Client: The target is the bacterial addiction module toxin RelE: MHMKRLFWIGSSREDLKEFPDEVRNEMGHGLYLAQMGERHNHAKTLSGLGSAKIIEIRENDRSGTYRVVYSVEMEEFIFVLHAFQKKSKSGISTPKQDVNLIKRRLKEAESLYKELTRENNNEKKDQI
The starting design is a 63-residue minibinder: MSEKEKIEKEIKKLLEEKFELLKEKGPKAEKVIKELKKFLANFIFNKEDIEKMKKFLEKLKKV

Folding the sequences together gives this model.
């Protein structure tokens, strides 16, 4: 079975590690499932952020709602873009800073993806 | 095969075995599932460090 390769963009790894233990463990399980080509029960596809498949896992805790956002490229790569706590209770909710950060890190992930796709093709040529 | 790839393959094999055992469901399974999720999170966060992967492998065998 081929596991997708997972990459942390920016500070996403460190930010996720700071979540409450149970939330952090659940998010880690969700990312493992993503590498296996599956989805966590609380995962949702986000639209309107570009051509890549963007997925958000949401977990509730006594301290608030936590989210991790990642992208899936060509069924080979997982890019973890942002991990954050949403403090808004209702209505218009995602802070502008979080949305902007996700968009910026998606561009970083797309650049890395292009490099990895070139490298991946070279590995196939070496296997004759 | 690199040492990292061998360790990852062994961890994957053990994880599949542990989840297979947990299909039987029960009070004991809930505790083991929580421990397994904890190990999976640590594995995901420390995947780049071979020594930490070896430690996680040893702990996973005991779960």
């Amino acid at each position: 079975m081929h596991m997708k390769r997972l990459f942390w963009i920016g500070s996403s790894r460190e930010d996720l590690k700071e979540f409450p233990d149970e939330v952090r463990n659940e998010m880690g399980h969700g990312l493992y499932l993503a590498q296996m080509g599956e989805r966590h029960n609380h995962a949702k596809t986000l639209s309107g952020l570009g051509s890549a498949k963007i997925i958000e896992i949401r977990e509730n805790d006594r301290s608030g709602t936590y989210r991790v956002v990642y992208s899936v490229e060509m069924e080979e790569f997982i890019f973890v873009l942002h991990a954050f706590q949403k403090k808004s209770k209702s209505g218009i909710s995602t802070p502008k800073q979080d949305v902007n950060l996700i968009k910026r890190r998606l561009k970083e992930a797309e650049s890395l993806y292009k490099e990895l796709t070139r490298e991946n093709n070279n590995e196939k040529k070496d296997q004759i | 095969m690199s040492e990292k790839e061998k360790i990852e393959k062994e961890i994957k094999k053990l994880l599949e075995e542990k989840f297979e055992l947990l299909k039987e469901k029960g009070p004991k399974a809930e505790k083991v599932i929580k421990e397994l999720k904890k190990f999976l999170a640590n594995f995901i966060f420390n995947k780049e460090d071979i020594e930490k992967m070896k430690k996680f492998l040893e702990k996973l065998k005991k779960v």
How does it sit?

Consultant: All structures and binding outcomes here are computed, not measured. The binder's second helix makes most of the contact. Its K37 forms a salt bridge with target E26, L40 and I44 lie against target Y32, and F45 nestles among target W8, L16, K17 and R24. From the first helix, K12 and L15 reach target M1 and Y32, respectively.

Client: What about I to Q at position 44, which touches target W8, L31 and Y32?

Consultant: That is predicted to be damaging, and the mutant has no reliable placement. A polar amide probably suits this greasy patch poorly.

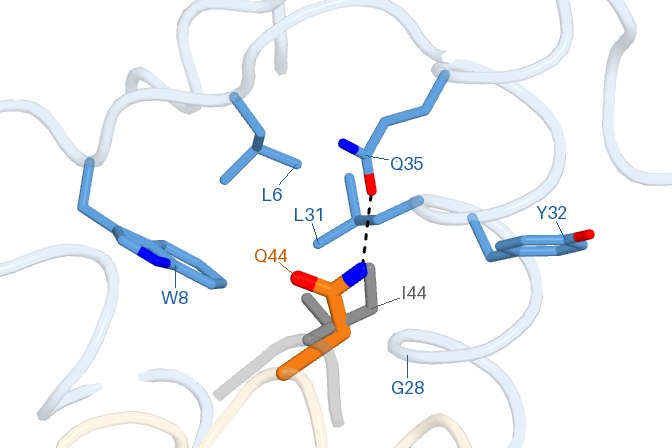
I to Q at position 44, with the old side chain gray, the new one orange, and target residues including W8, L31 and Y32 blue. The close-ups each come from a single predicted structure, whose polar contacts are dashed; the text follows the consensus of the predictions, so the two can differ.

Client: And K to Q at position 38 with A to L at position 41? Both rest against target N25.

Consultant: The pair is predicted to be tolerated. Q38 stays with target N25 and L41 moves to target R24, apparently an even trade. The parent sequence stays.

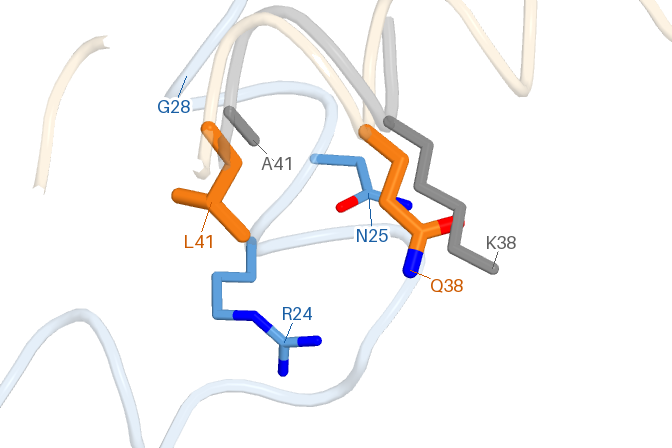
K to Q at position 38 and A to L at position 41, beside target R24 and N25.

Client: V to G at position 32, which has no lasting target contact?

Consultant: It is predicted to be tolerated, but isn't kept. Glycine makes no steady contact either, and binder L15 loses target Y32 at no evident cost.

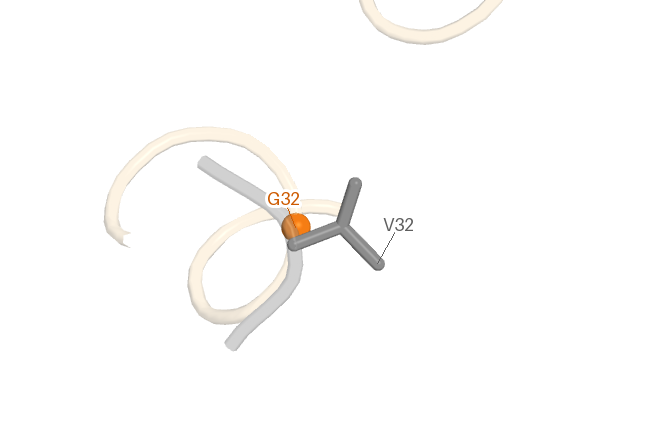
V to G at position 32, with no target residue near enough to draw.

Client: K to F at position 12? The lysine hydrogen-bonds to the backbone of target M1.

Consultant: This is predicted to be strongly advantageous, and the mutant becomes the parent sequence. The ring settles among target M3, Y32, Q35 and M36, while binder E8 and K47 gain hydrogen bonds to Q35. Covering methionines and a tyrosine with an aromatic ring likely outweighs the lost bond.

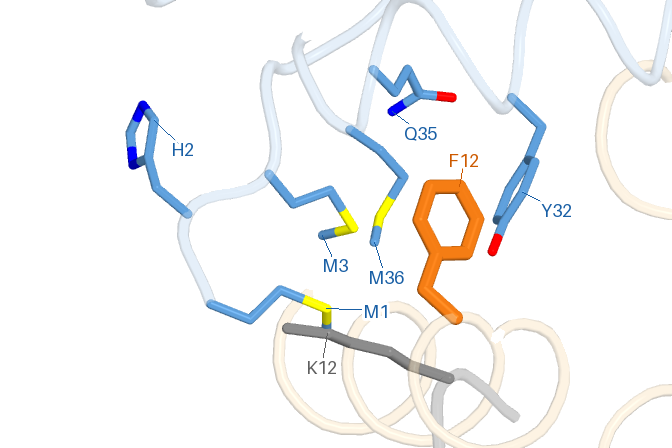
K to F at position 12, among target M1, M3, Y32, Q35 and M36.

Client: E to D at position 8 with K to I at position 38? The glutamate touches target M3 and bonds to Q35, and the lysine meets target N25.

Consultant: Together they are predicted to be severely damaging. Target M3 and N25 stay in contact, but the Q35 bond goes. Aspartate may be too short, though this mutant can't separate the replacements.

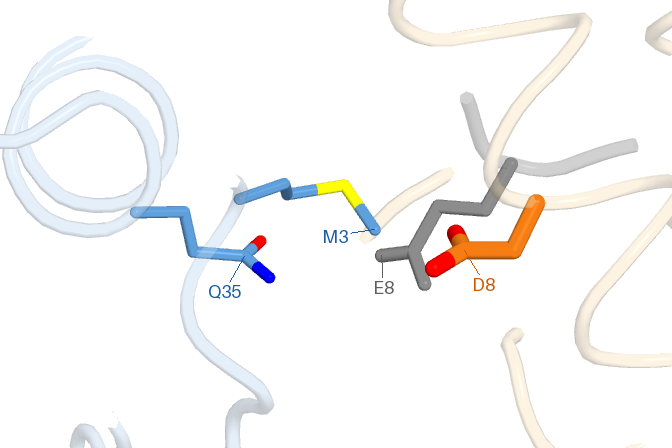
E to D at position 8, near target M3 and Q35.

Client: E to K at position 16, A to S at position 41 and F to Y at position 45? E16 has a backbone hydrogen bond with target Y32, A41 touches target N25, and F45 sits among target W8, L16, K17 and R24.

Consultant: The set is predicted to be advantageous, giving a new parent sequence. K16 adds contact with target M36, S41 hydrogen-bonds to target N25, and Y45 bonds to the backbone of target R24 and G28. The added hydroxyls plausibly satisfy polar groups with little extra bulk, but the credit is shared.

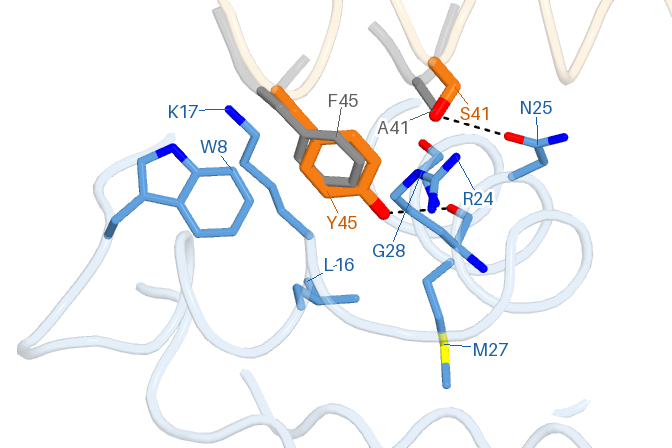
F to Y at position 45 and A to S at position 41, with target W8, R24, N25 and G28.

Client: Suppose that pocket gets Y to I at position 45, replacing the ring bonded to target R24 and G28.

Consultant: That is predicted to be damaging. Isoleucine still touches target W8, L16, K17 and R24, but loses G28 and those backbone bonds. Hydrophobicity alone seems insufficient here.

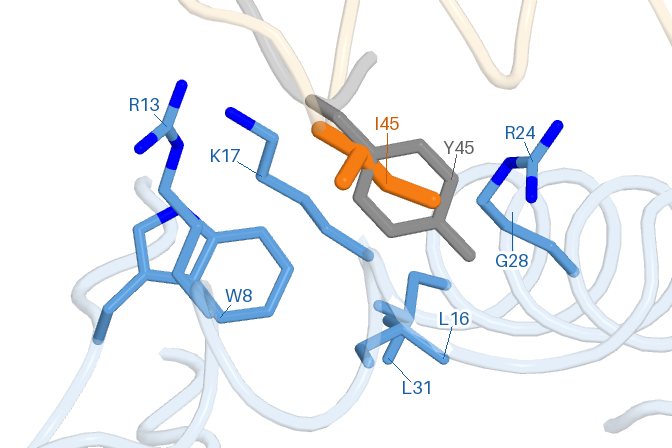
Y to I at position 45, among target W8, L16, R24 and G28.

Client: And Y to L at position 45, in the same pocket, with K to E at position 13, which lies against target M1?

Consultant: This mutant is also predicted to be damaging. Leucine misses the same bonds as isoleucine, and E13 only grazes target M1. Either loss could contribute.

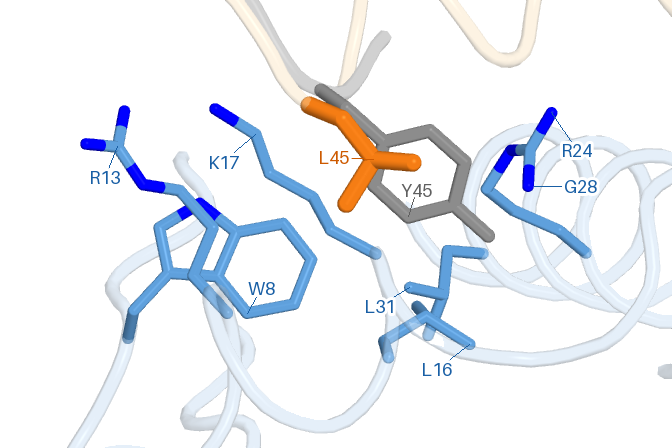
Y to L at position 45, among target W8, L16, R24 and G28.

Client: F to T at position 12 with I to L at position 44? F12 covers target M3, Y32, Q35 and M36, and I44 touches target G28 and Y32.

Consultant: They are predicted to be highly damaging. T12 retains only target M3, and L44 only target G28. Both let go of target Y32, which may explain the drop.

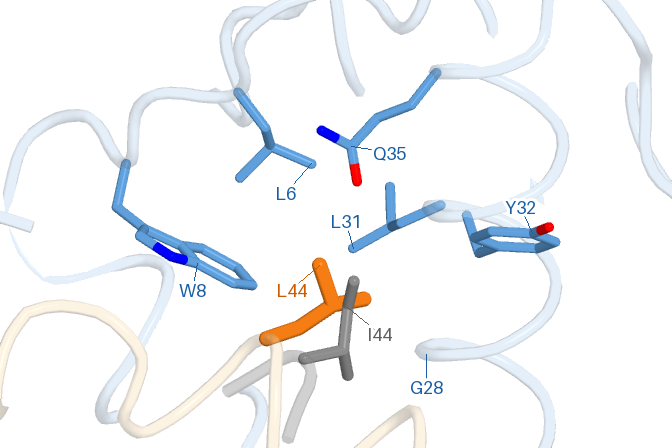
I to L at position 44, near target G28 and Y32.

Client: What about E to D at position 8 alone? In this parent sequence it touches target M3.

Consultant: Even alone, it is predicted to be severely damaging. D8 still meets target M3, and binder N46 loses a hydrogen bond to target K17, which hardly explains so large an effect. Aspartate's shorter reach or weaker helix preference may matter.

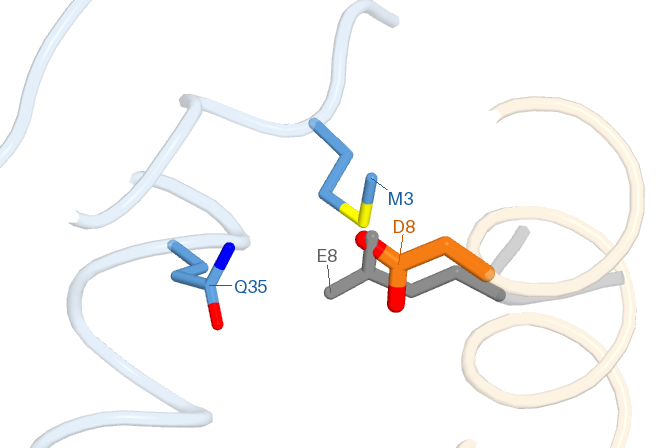
E to D at position 8, beside target M3 and Q35.

Client: E to K at position 8 with K to A at position 13? They touch target M3 and M1, respectively.

Consultant: The pair is predicted to be advantageous and enters the parent sequence. Both contacts persist, and binder F12 gains a backbone hydrogen bond with target Y32. However, binder N46, K47 and E48 lose polar links to the target, so the contacts don't readily explain the gain.

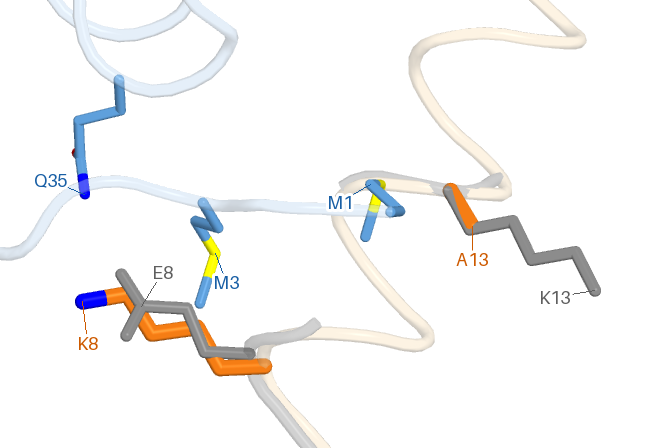
E to K at position 8 and K to A at position 13, with target M1, M3 and Q35.

Client: L to M at position 15, K to Y at position 38 and Y to W at position 45? These touch target Y32, N25 and the pocket by R24 and G28, respectively.

Consultant: The combination is predicted to be heavily damaging. M15 keeps target Y32, and Y38 merely brushes target R24 and N25. W45 shifts toward target L6, L31 and Y32, giving up the backbone bonds. Tryptophan may be too large for the pocket, though it isn't changed alone.

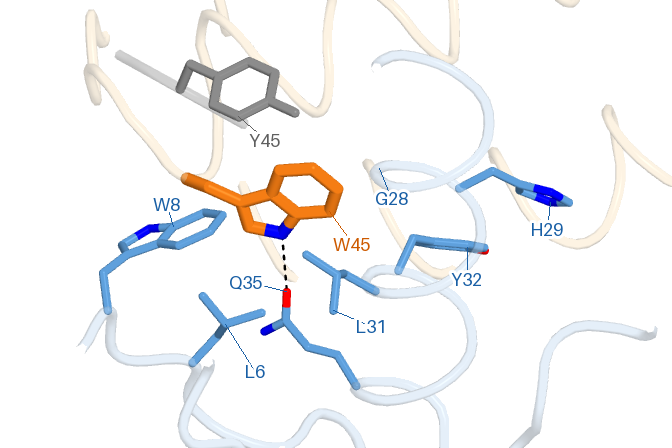
Y to W at position 45, with the earlier binder overlaid on the new pose, near target L6, W8, L31 and Y32.

Client: K to M at position 8, K to N at position 38 and I to Y at position 44? They meet target M3, N25 and Y32, in that order.

Consultant: This is predicted to be damaging. M8 keeps target M3, N38 nearly leaves target N25, and Y44 spreads over target W8, G28, L31 and Y32, with new hydrogen bonds including one to Q35. More contact needn't mean a better fit, and the cause remains unclear.

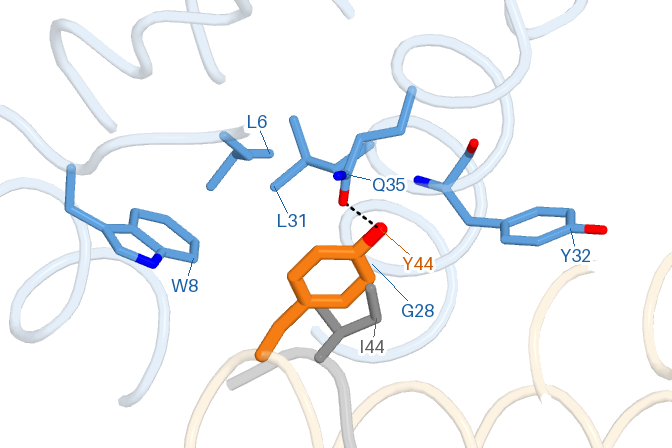
I to Y at position 44, among target W8, L31, Y32 and Q35.

Client: K to V at position 34 with L to T at position 40? K34 has a salt bridge with target E22, and L40 lies on target H29 and Y32.

Consultant: These are predicted to be tolerated, leaving the parent sequence unchanged. The bridge disappears and T40 keeps only target Y32. Binder S41 now bonds to the backbone of target N25 and H29, perhaps compensating.

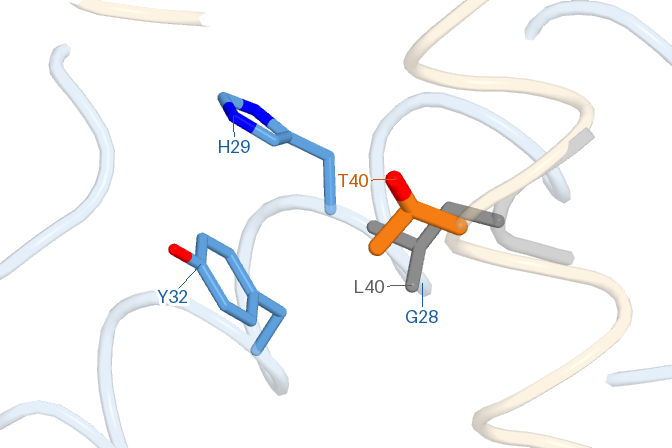
L to T at position 40, beside target H29 and Y32.

Client: K to I at position 37, K to F at position 38 and I to K at position 44? K37 pairs with target E26 and touches H29, K38 meets target N25, and I44 meets target Y32.

Consultant: They are predicted to be very damaging, with no dependable binding pose. Removing a salt bridge and putting charge on a hydrophobic patch are both plausible causes.

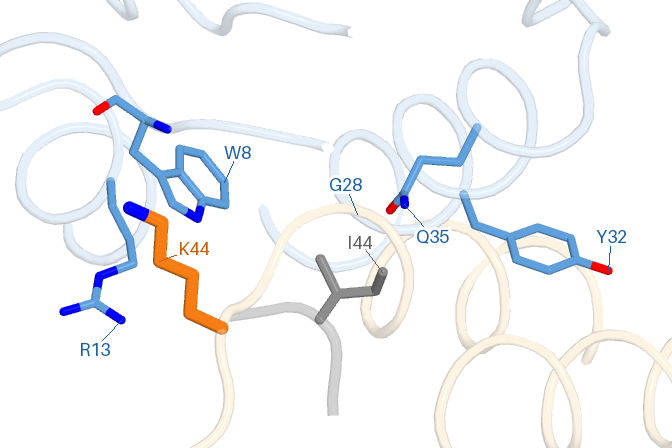
I to K at position 44, overlaid on the parent sequence's pose, near target W8, G28 and Y32.

Client: A to F at position 13, K to D at position 37 and K to L at position 38? The old residues contact target M1, E26 and N25, respectively.

Consultant: This mutant is predicted to be severely damaging and can't be placed with confidence. D37 would face the like charge of target E26, although the other replacements may contribute.

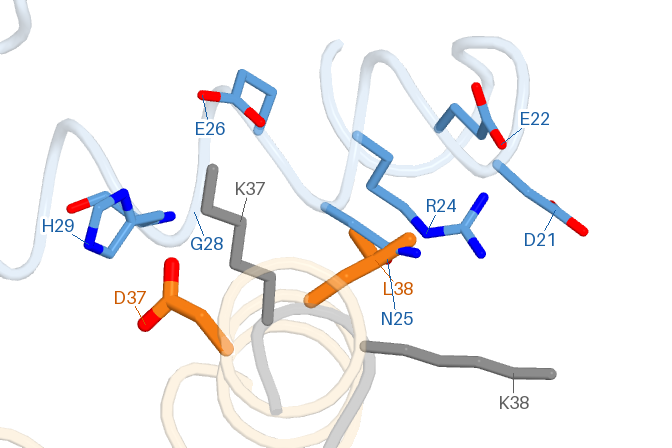
K to D at position 37 and K to L at position 38, overlaid on the parent sequence's pose, near target N25, E26 and H29.

Client: K to E at position 37, L to V at position 40 and S to F at position 41? K37 bridges to target E26, L40 touches target H29 and Y32, and S41 bonds to target N25.

Consultant: The trio is predicted to be highly damaging, and its position on the target is uncertain. Charge repulsion is a candidate, as is crowding from F41.

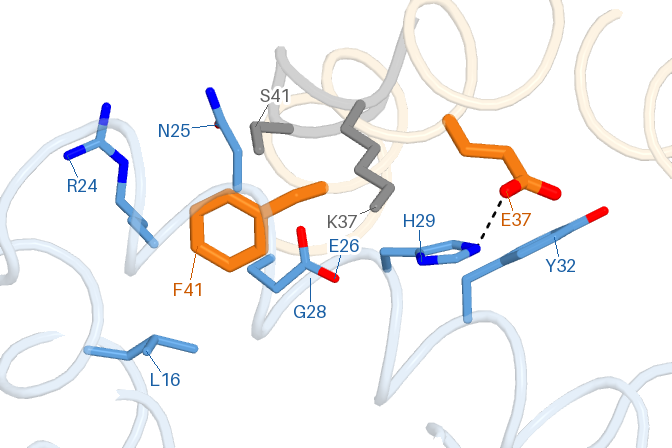
K to E at position 37 and S to F at position 41, near target N25, E26 and H29.

Client: K to E at position 9, F to R at position 12 and A to K at position 13? All touch target M1, and F12 also covers M3, Y32, Q35 and M36.

Consultant: These are predicted to be strongly damaging. E9 scarcely reaches target M1, and K13 loses steady contact. R12 bonds to that methionine's backbone and keeps target M3, Y32 and M36, but a charged group likely suits this patch less than the ring does.

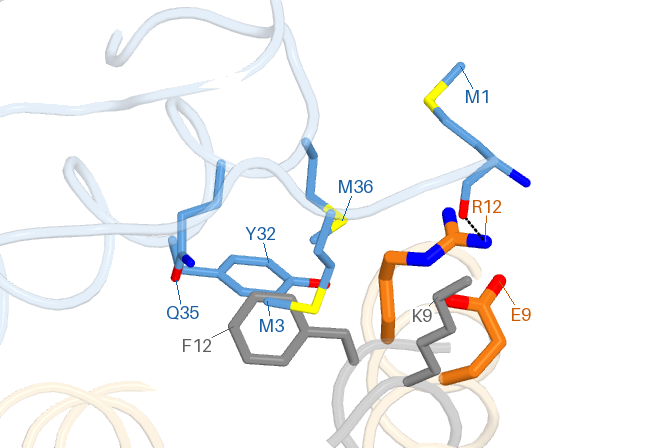
F to R at position 12 and K to E at position 9, with target M1, M3, Y32 and M36.

Client: Which design comes out best?

Consultant: The one carrying K8, F12, A13, K16, S41 and Y45, with a confidently modelled interface and far better predicted binding than the start: MSEKEKIKKEIFALLKEKFELLKEKGPKAEKVIKELKKFLSNFIYNKEDIEKMKKFLEKLKKV

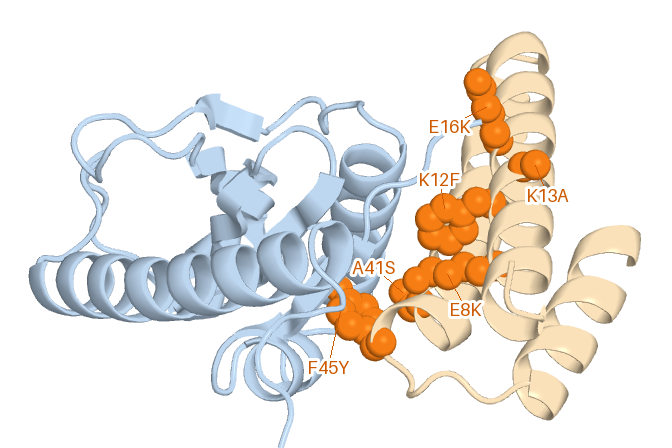
The final complex, with the target pale blue, the binder pale orange, and side chains that differ from the start as orange spheres.

Client: So what does this target want?

Consultant: The predictions favor two aromatic anchors: phenylalanine at binder position 12, against target M3, Y32 and M36, and tyrosine at 45, bonding to the backbone of target R24 and G28. They also favor isoleucine at 44 by target Y32. With less certainty, since these change only in combinations, they favor lysine at 37 opposite target E26, serine at 41 by target N25, and lysine at 8 with alanine at 13. Positions 32, 34 and 40 look more forgiving. The predictions argue against aspartate at 8, polar or charged residues at 12 and 44, aliphatic residues or tryptophan at 45, and probably acids at 37.